User: How can a binder grip a helical surface where greasy side chains lie among acids and arginines? It has to cover the nonpolar patches without stranding charges away from water. The target is a Chloroflexota protein containing an extradiol ring-cleavage dioxygenase LigAB LigA subunit domain, and the binder is a nanobody.

Target: MATLAQMDRLIGRALFDAEFRALLLADPEQAARQLRYRLDGGQIARIRSLDAQALDEIARRFESAIAQPVQSLSFW

Starting nanobody: QVQLVESGGGSVQAGGSLRLSCAASGQISSIYAMGWFRQAPGKEREGVAALFVRSGVTYYADSVKGRFTVSLDNAKNTVYLQMNSLKPEDTALYYCAAALRRPFSVLTPESYDYWGQGTQVTVSA

Expert: Each edit can be compared with the baseline, the best design so far. All structures and binding changes here are computed, not measured. Numbering runs sequentially along each chain, without an antibody scheme.

User: With T58Y+Y59L, would you call the mutant a stronger or weaker binder?

Expert: Stronger, by prediction, so it becomes the baseline. In CDR2, Y59 hydrogen-bonds to target R21 and the A52 backbone, whereas leucine only grazes A52. Position 58 brushes target A22 either way. Binder Y32 and S55 gain hydrogen bonds to target E19, so the loops may settle better, though neither edit can be credited alone.

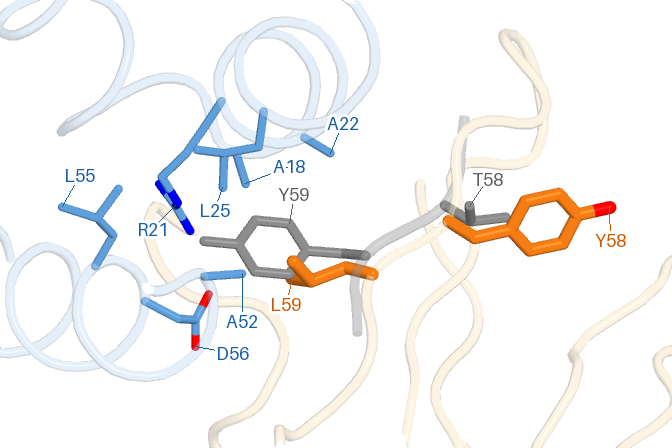
T58Y+Y59L near target R21, A22 and A52, with old side chains gray, new ones orange and target residues blue. Throughout, dashed lines are the polar contacts of just the one model drawn; the description keeps to bonds found in a majority of the models.

User: Does Y32N+F104K make the binder less sticky?

Expert: Yes, far less in the prediction, with no reliable bound arrangement. Y32 in CDR1 holds target E19, while F104 in CDR3 nestles among target F16, A59, F62, E63 and I66. Lysine probably suits that largely nonpolar patch poorly, but either edit could be responsible.

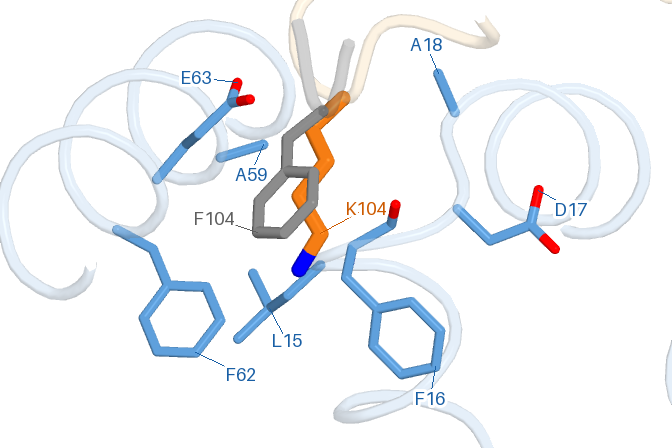
F104K overlaid on the baseline pose, near target F16, A59 and F62.

User: What would you expect from F104H+T108Y?

Expert: Expect weaker binding. The smaller, more polar histidine keeps target F16 and E63 but loses A59, F62 and I66. Tyrosine at CDR3 position 108 extends threonine's contact with target R60 to D56 and E57, yet the pair is a net loss.

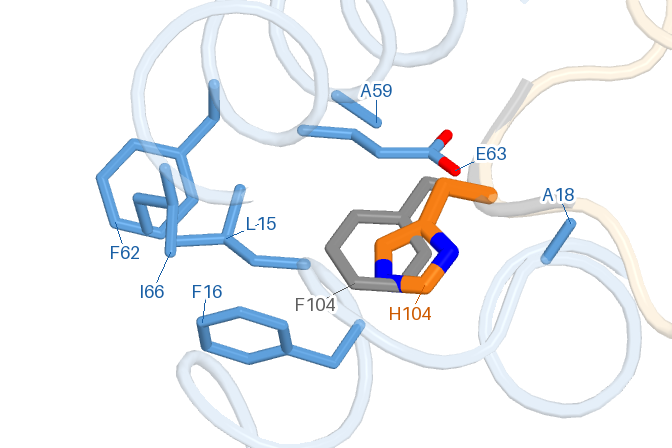
F104H among target F16, A59, F62, E63 and I66.

User: Is F52N+V57F bad news for binding?

Expert: Yes, predicted binding falls sharply, and the mutant cannot be placed confidently. In the baseline's CDR2, F52 covers target A18, E19 and A22, and V57 covers A22 and L23. Asparagine may leave that surface exposed, while phenylalanine may crowd it.

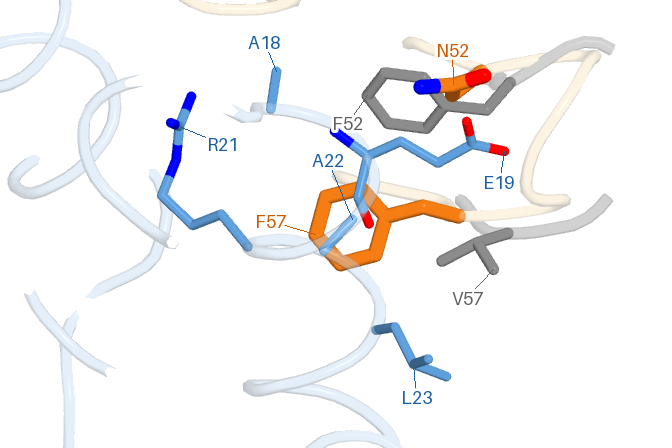
F52N+V57F overlaid on the baseline pose, near target A18, E19, A22 and L23.

User: In what direction, if any, would Y32N+S105R move binding?

Expert: Steeply downward in the model, which finds no dependable complex. The edits remove the side chains bonding to the target's E19 backbone and D56. Arginine at 105 would also sit beside target R60, possibly adding repulsion.

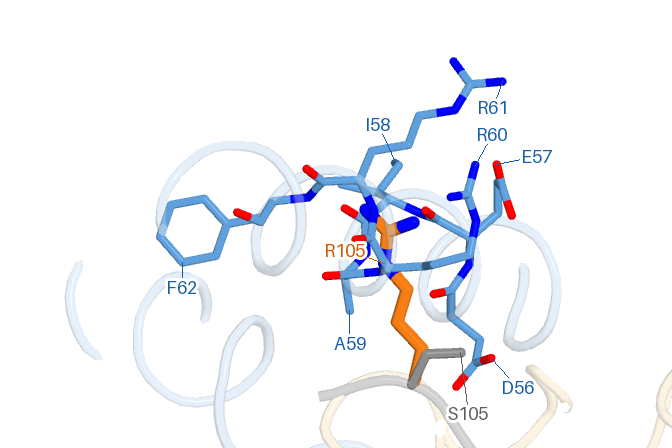
S105R overlaid on the baseline pose, near target D56 and R60.

User: Would F104L alone give a stronger or weaker binder?

Expert: A much weaker one is predicted, without a settled pose. Leucine is still hydrophobic, so greasiness seems insufficient. The patch around target F16, F62 and I66 probably needs the reach and flat face of a phenyl ring.

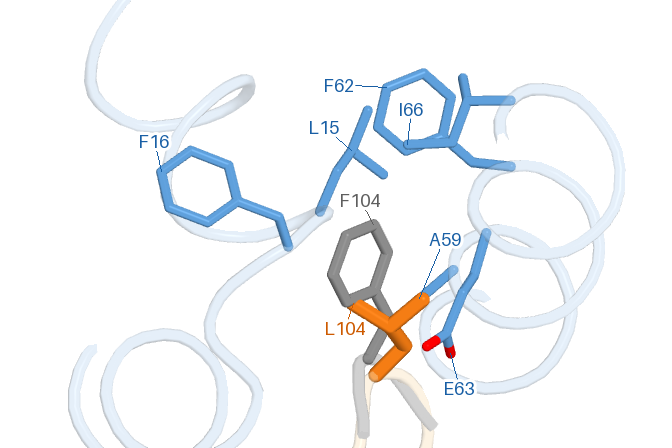
F104L overlaid on the baseline pose, near target F16, F62 and I66.

User: With V57S+Y58T, does the binder become less sticky?

Expert: Yes, modelled binding is far weaker and the placement uncertain. Y58 only skims target A22, whereas V57 rests against A22 and L23. Putting polar serine on that nonpolar spot is a plausible cause, though the pair does not isolate it.

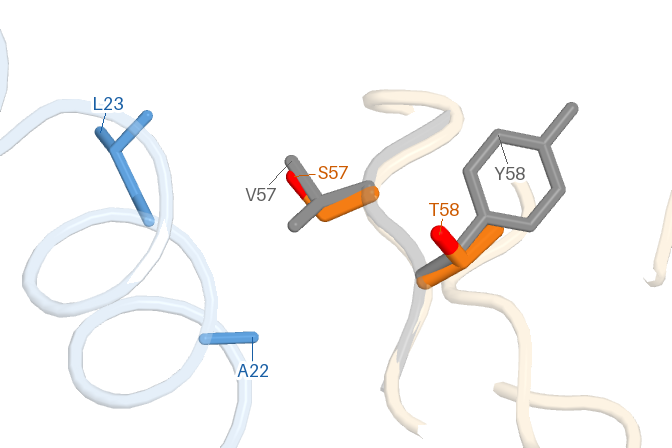
V57S+Y58T overlaid on the baseline pose, near target A22 and L23.

User: What should I expect from S105A+T108L?

Expert: Expect much weaker binding, with no trustworthy pose. S105 hydrogen-bonds to target D56, and both original residues touch target R60. Removing two hydroxyls may leave this charged surface poorly matched.

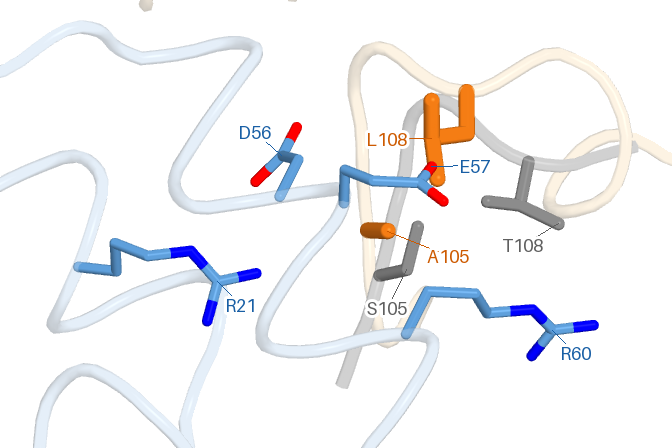
S105A+T108L beside target D56, E57 and R60.

User: Is T108Y by itself bad news?

Expert: No, it is good news for predicted binding and joins the baseline. Threonine touches only target R60, while tyrosine also reaches E57, probably by laying its ring along those long side chains. Binder E110 gains a salt bridge to R60, although S105 trades its hydrogen bond to target D56 for simple contact. This points to histidine as the liability in F104H+T108Y.

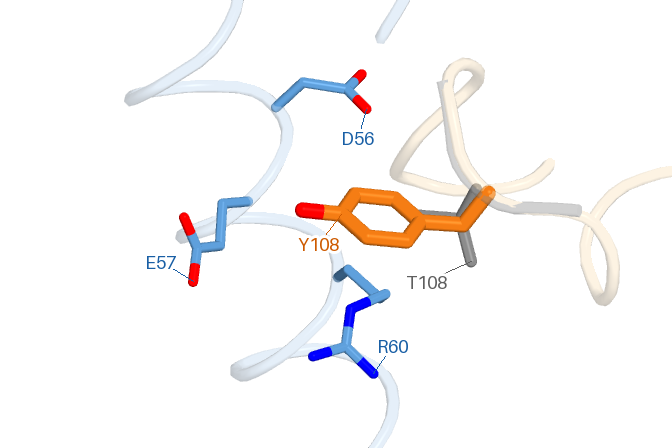
T108Y beside target D56, E57 and R60.

User: Which way, if any, would Y32I+Y108F move binding?

Expert: Downward, as computed. F108 retains target E57 and R60 and adds D56, but I32 loses tyrosine's packing and hydrogen bond with target E19. Binder S55 and F52 also shed contacts. That suggests a loosened grip around E19, although the missing hydroxyl at 108 could matter too.

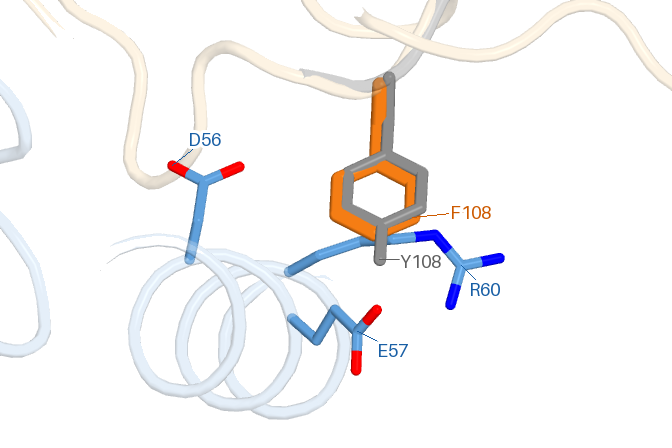
Y108F beside target D56, E57 and R60.

User: Would you call S55N+Y108Q stronger or weaker?

Expert: Far weaker in the prediction, which yields no convincing complex. Little S55 hydrogen-bonds to target E19 through both backbone and side chain, a fit asparagine might disturb. Glutamine meanwhile removes the ring lying against target E57 and R60.

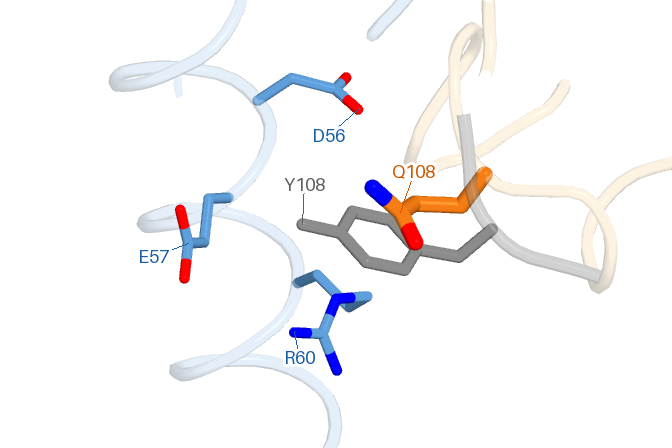
Y108Q beside target D56, E57 and R60.

User: Does F52R+F104Y reduce stickiness?

Expert: Yes, greatly, according to the model, and no pose is dependable. Arginine puts charge where F52 covers target A18 and A22, and tyrosine brings a hydroxyl toward the nonpolar patch around target F16. Either could be costly to bury.

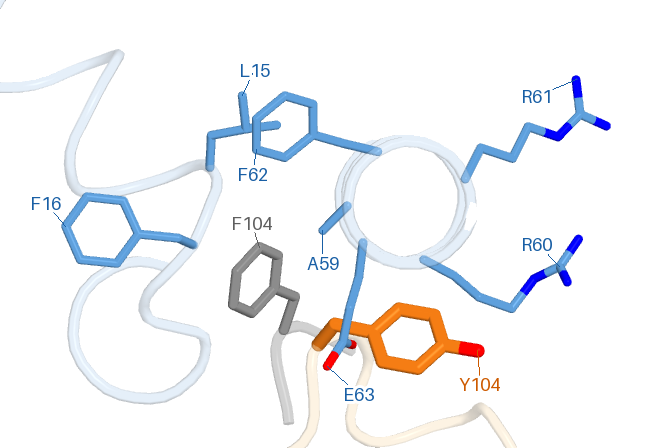
F104Y overlaid on the baseline pose, near target F16, A59 and F62.

User: What would you expect if L100V were applied?

Expert: Expect roughly unchanged binding. Neither side chain at this CDR3 position makes lasting contact with the target, which probably explains the indifference. The baseline keeps leucine.

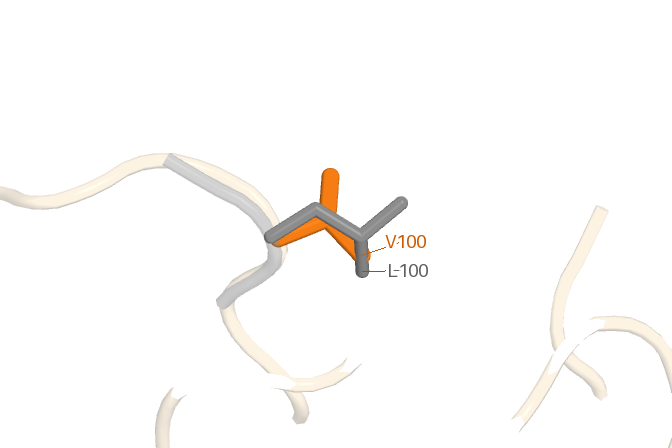
L100V, with no target residue close enough to draw.

User: Is F52K+E110Y bad news for the binder?

Expert: Yes, very bad for predicted binding, with no clear docking arrangement. Lysine replaces the ring over target A18, E19 and A22, and tyrosine cannot reproduce E110's salt bridge to target R60. The two costs cannot be separated.

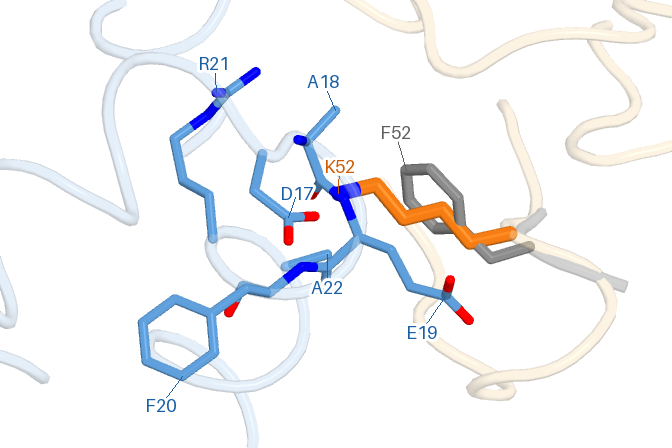
F52K overlaid on the baseline pose, near target A18, E19 and A22.

User: Where would V106K+L107M move binding?

Expert: Far downward, by prediction, leaving the pose unresolved. Both original CDR3 residues hydrogen-bond to target D56 through their backbones, and L107 leans on target Q53 and D56. Longer, more flexible side chains might unsettle that backbone geometry.

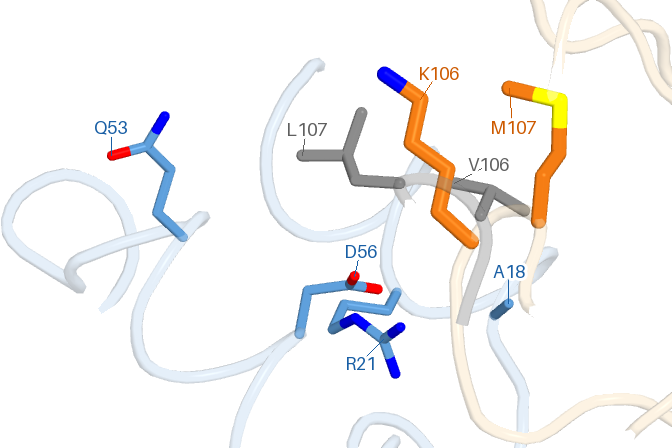
V106K+L107M near target R21, Q53 and D56.

User: Would L59W make a stronger or weaker binder?

Expert: Much weaker, as modelled. Leucine sits against target A52, whereas tryptophan meets Q53 instead, and binder Y32 loses its packing on target E19. As with the original tyrosine, a bulky ring here may hinder seating elsewhere.

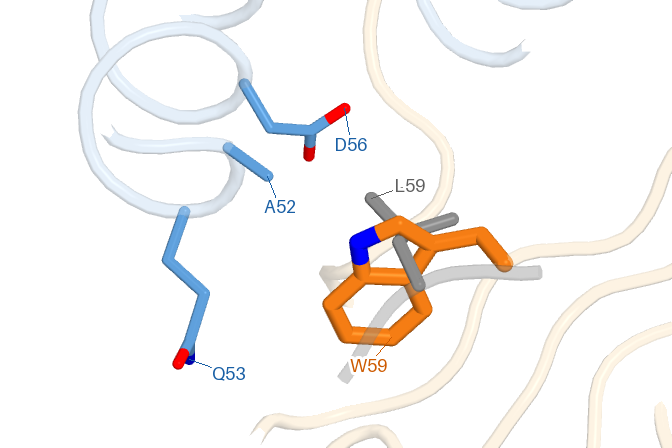
L59W near target A52, Q53 and D56.

User: Is the F52W mutant less sticky?

Expert: Yes, it is predicted to be. Tryptophan covers the same target residues, A18, E19 and A22, but binder Y32 loses its hold on E19 and S55 loses its backbone hydrogen bond there. The larger ring seems to displace its neighbors.

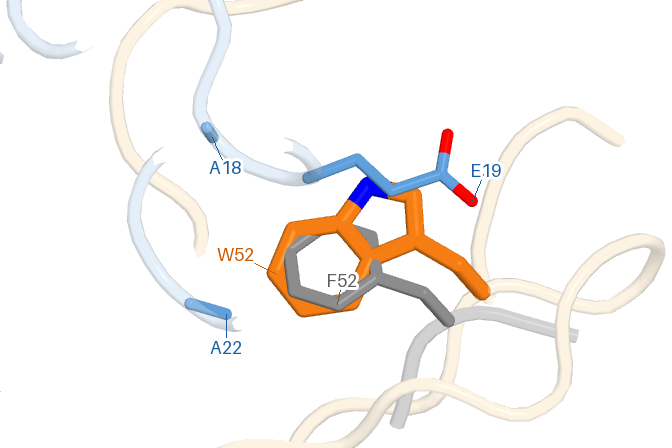
F52W beside target A18, E19 and A22.

User: What do you expect of F52N+Y108W?

Expert: Expect far weaker binding, with no credible placement. Asparagine gives up the aromatic cover over target A18 and A22, while tryptophan adds bulk beside target E57 and R60. Either might be to blame.

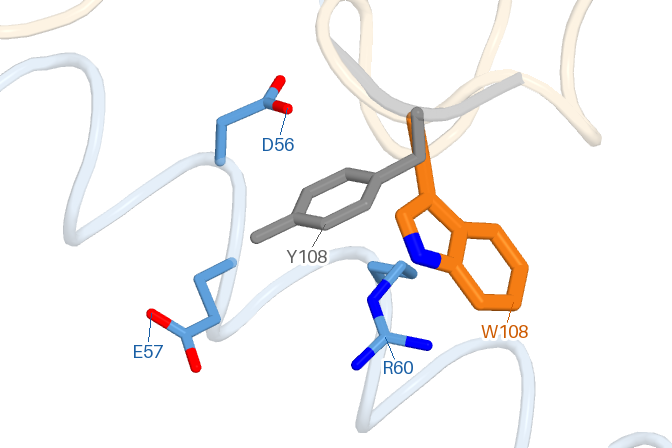
Y108W overlaid on the baseline pose, near target D56, E57 and R60.

User: Is V53P+Y58T bad news for binding?

Expert: No, predicted binding improves, and both edits enter the baseline. Neither valine nor proline at 53 steadily touches the target, and the restored T58 merely grazes target A22, where Y58 has no steady contact in this baseline. These contacts do not explain the gain, though proline might stiffen CDR2.

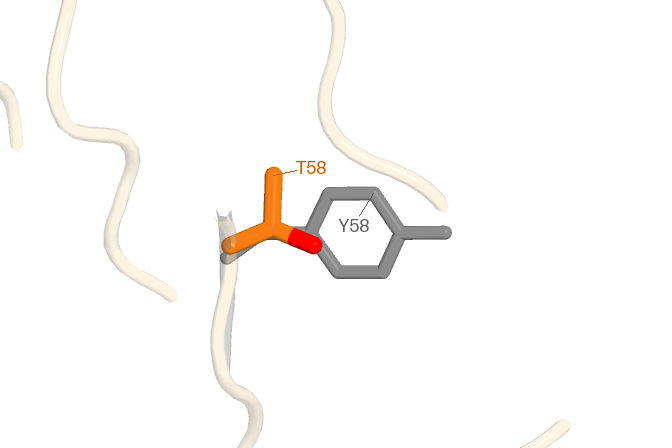
Y58T, with no target residue close enough to draw.

User: Which design is best overall?

Expert: The one carrying V53P+Y59L+T108Y, which is predicted to bind far better than the start and has a confidently modelled interface.

Its sequence: QVQLVESGGGSVQAGGSLRLSCAASGQISSIYAMGWFRQAPGKEREGVAALFPRSGVTLYADSVKGRFTVSLDNAKNTVYLQMNSLKPEDTALYYCAAALRRPFSVLYPESYDYWGQGTQVTVSA

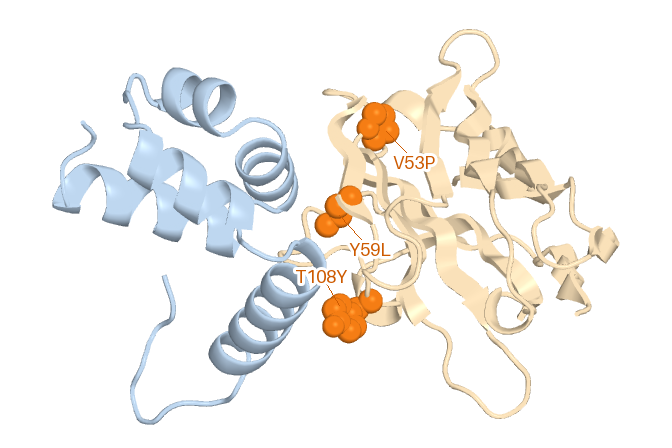
The final complex, with the target pale blue, the binder pale orange and side chains differing from the start as orange spheres.

User: So what does this target want from a binder?

Expert: The predictions favor phenylalanine at binder position 104, against the target's F16, F62 and I66 patch, and at 52, over target A18 and A22, with nonpolar V57 alongside. They favor surrounding target E19 with hydrogen bonds from Y32 and S55 and a salt bridge from R54. Along the target's charged helix, the backbones of binder V106 and L107 hold D56, tyrosine at 108 lies across E57 and R60, and glutamate at 110 pairs with R60. Leucine suits binder position 59, and proline at 53 is favored together with threonine at 58.

The clearest things to avoid are tryptophan at 52 or 59 and leucine or histidine at 104. Polar or charged replacements at 52, 57 and 104, and loss of Y32, also fare poorly in the predictions, though that evidence comes from paired edits.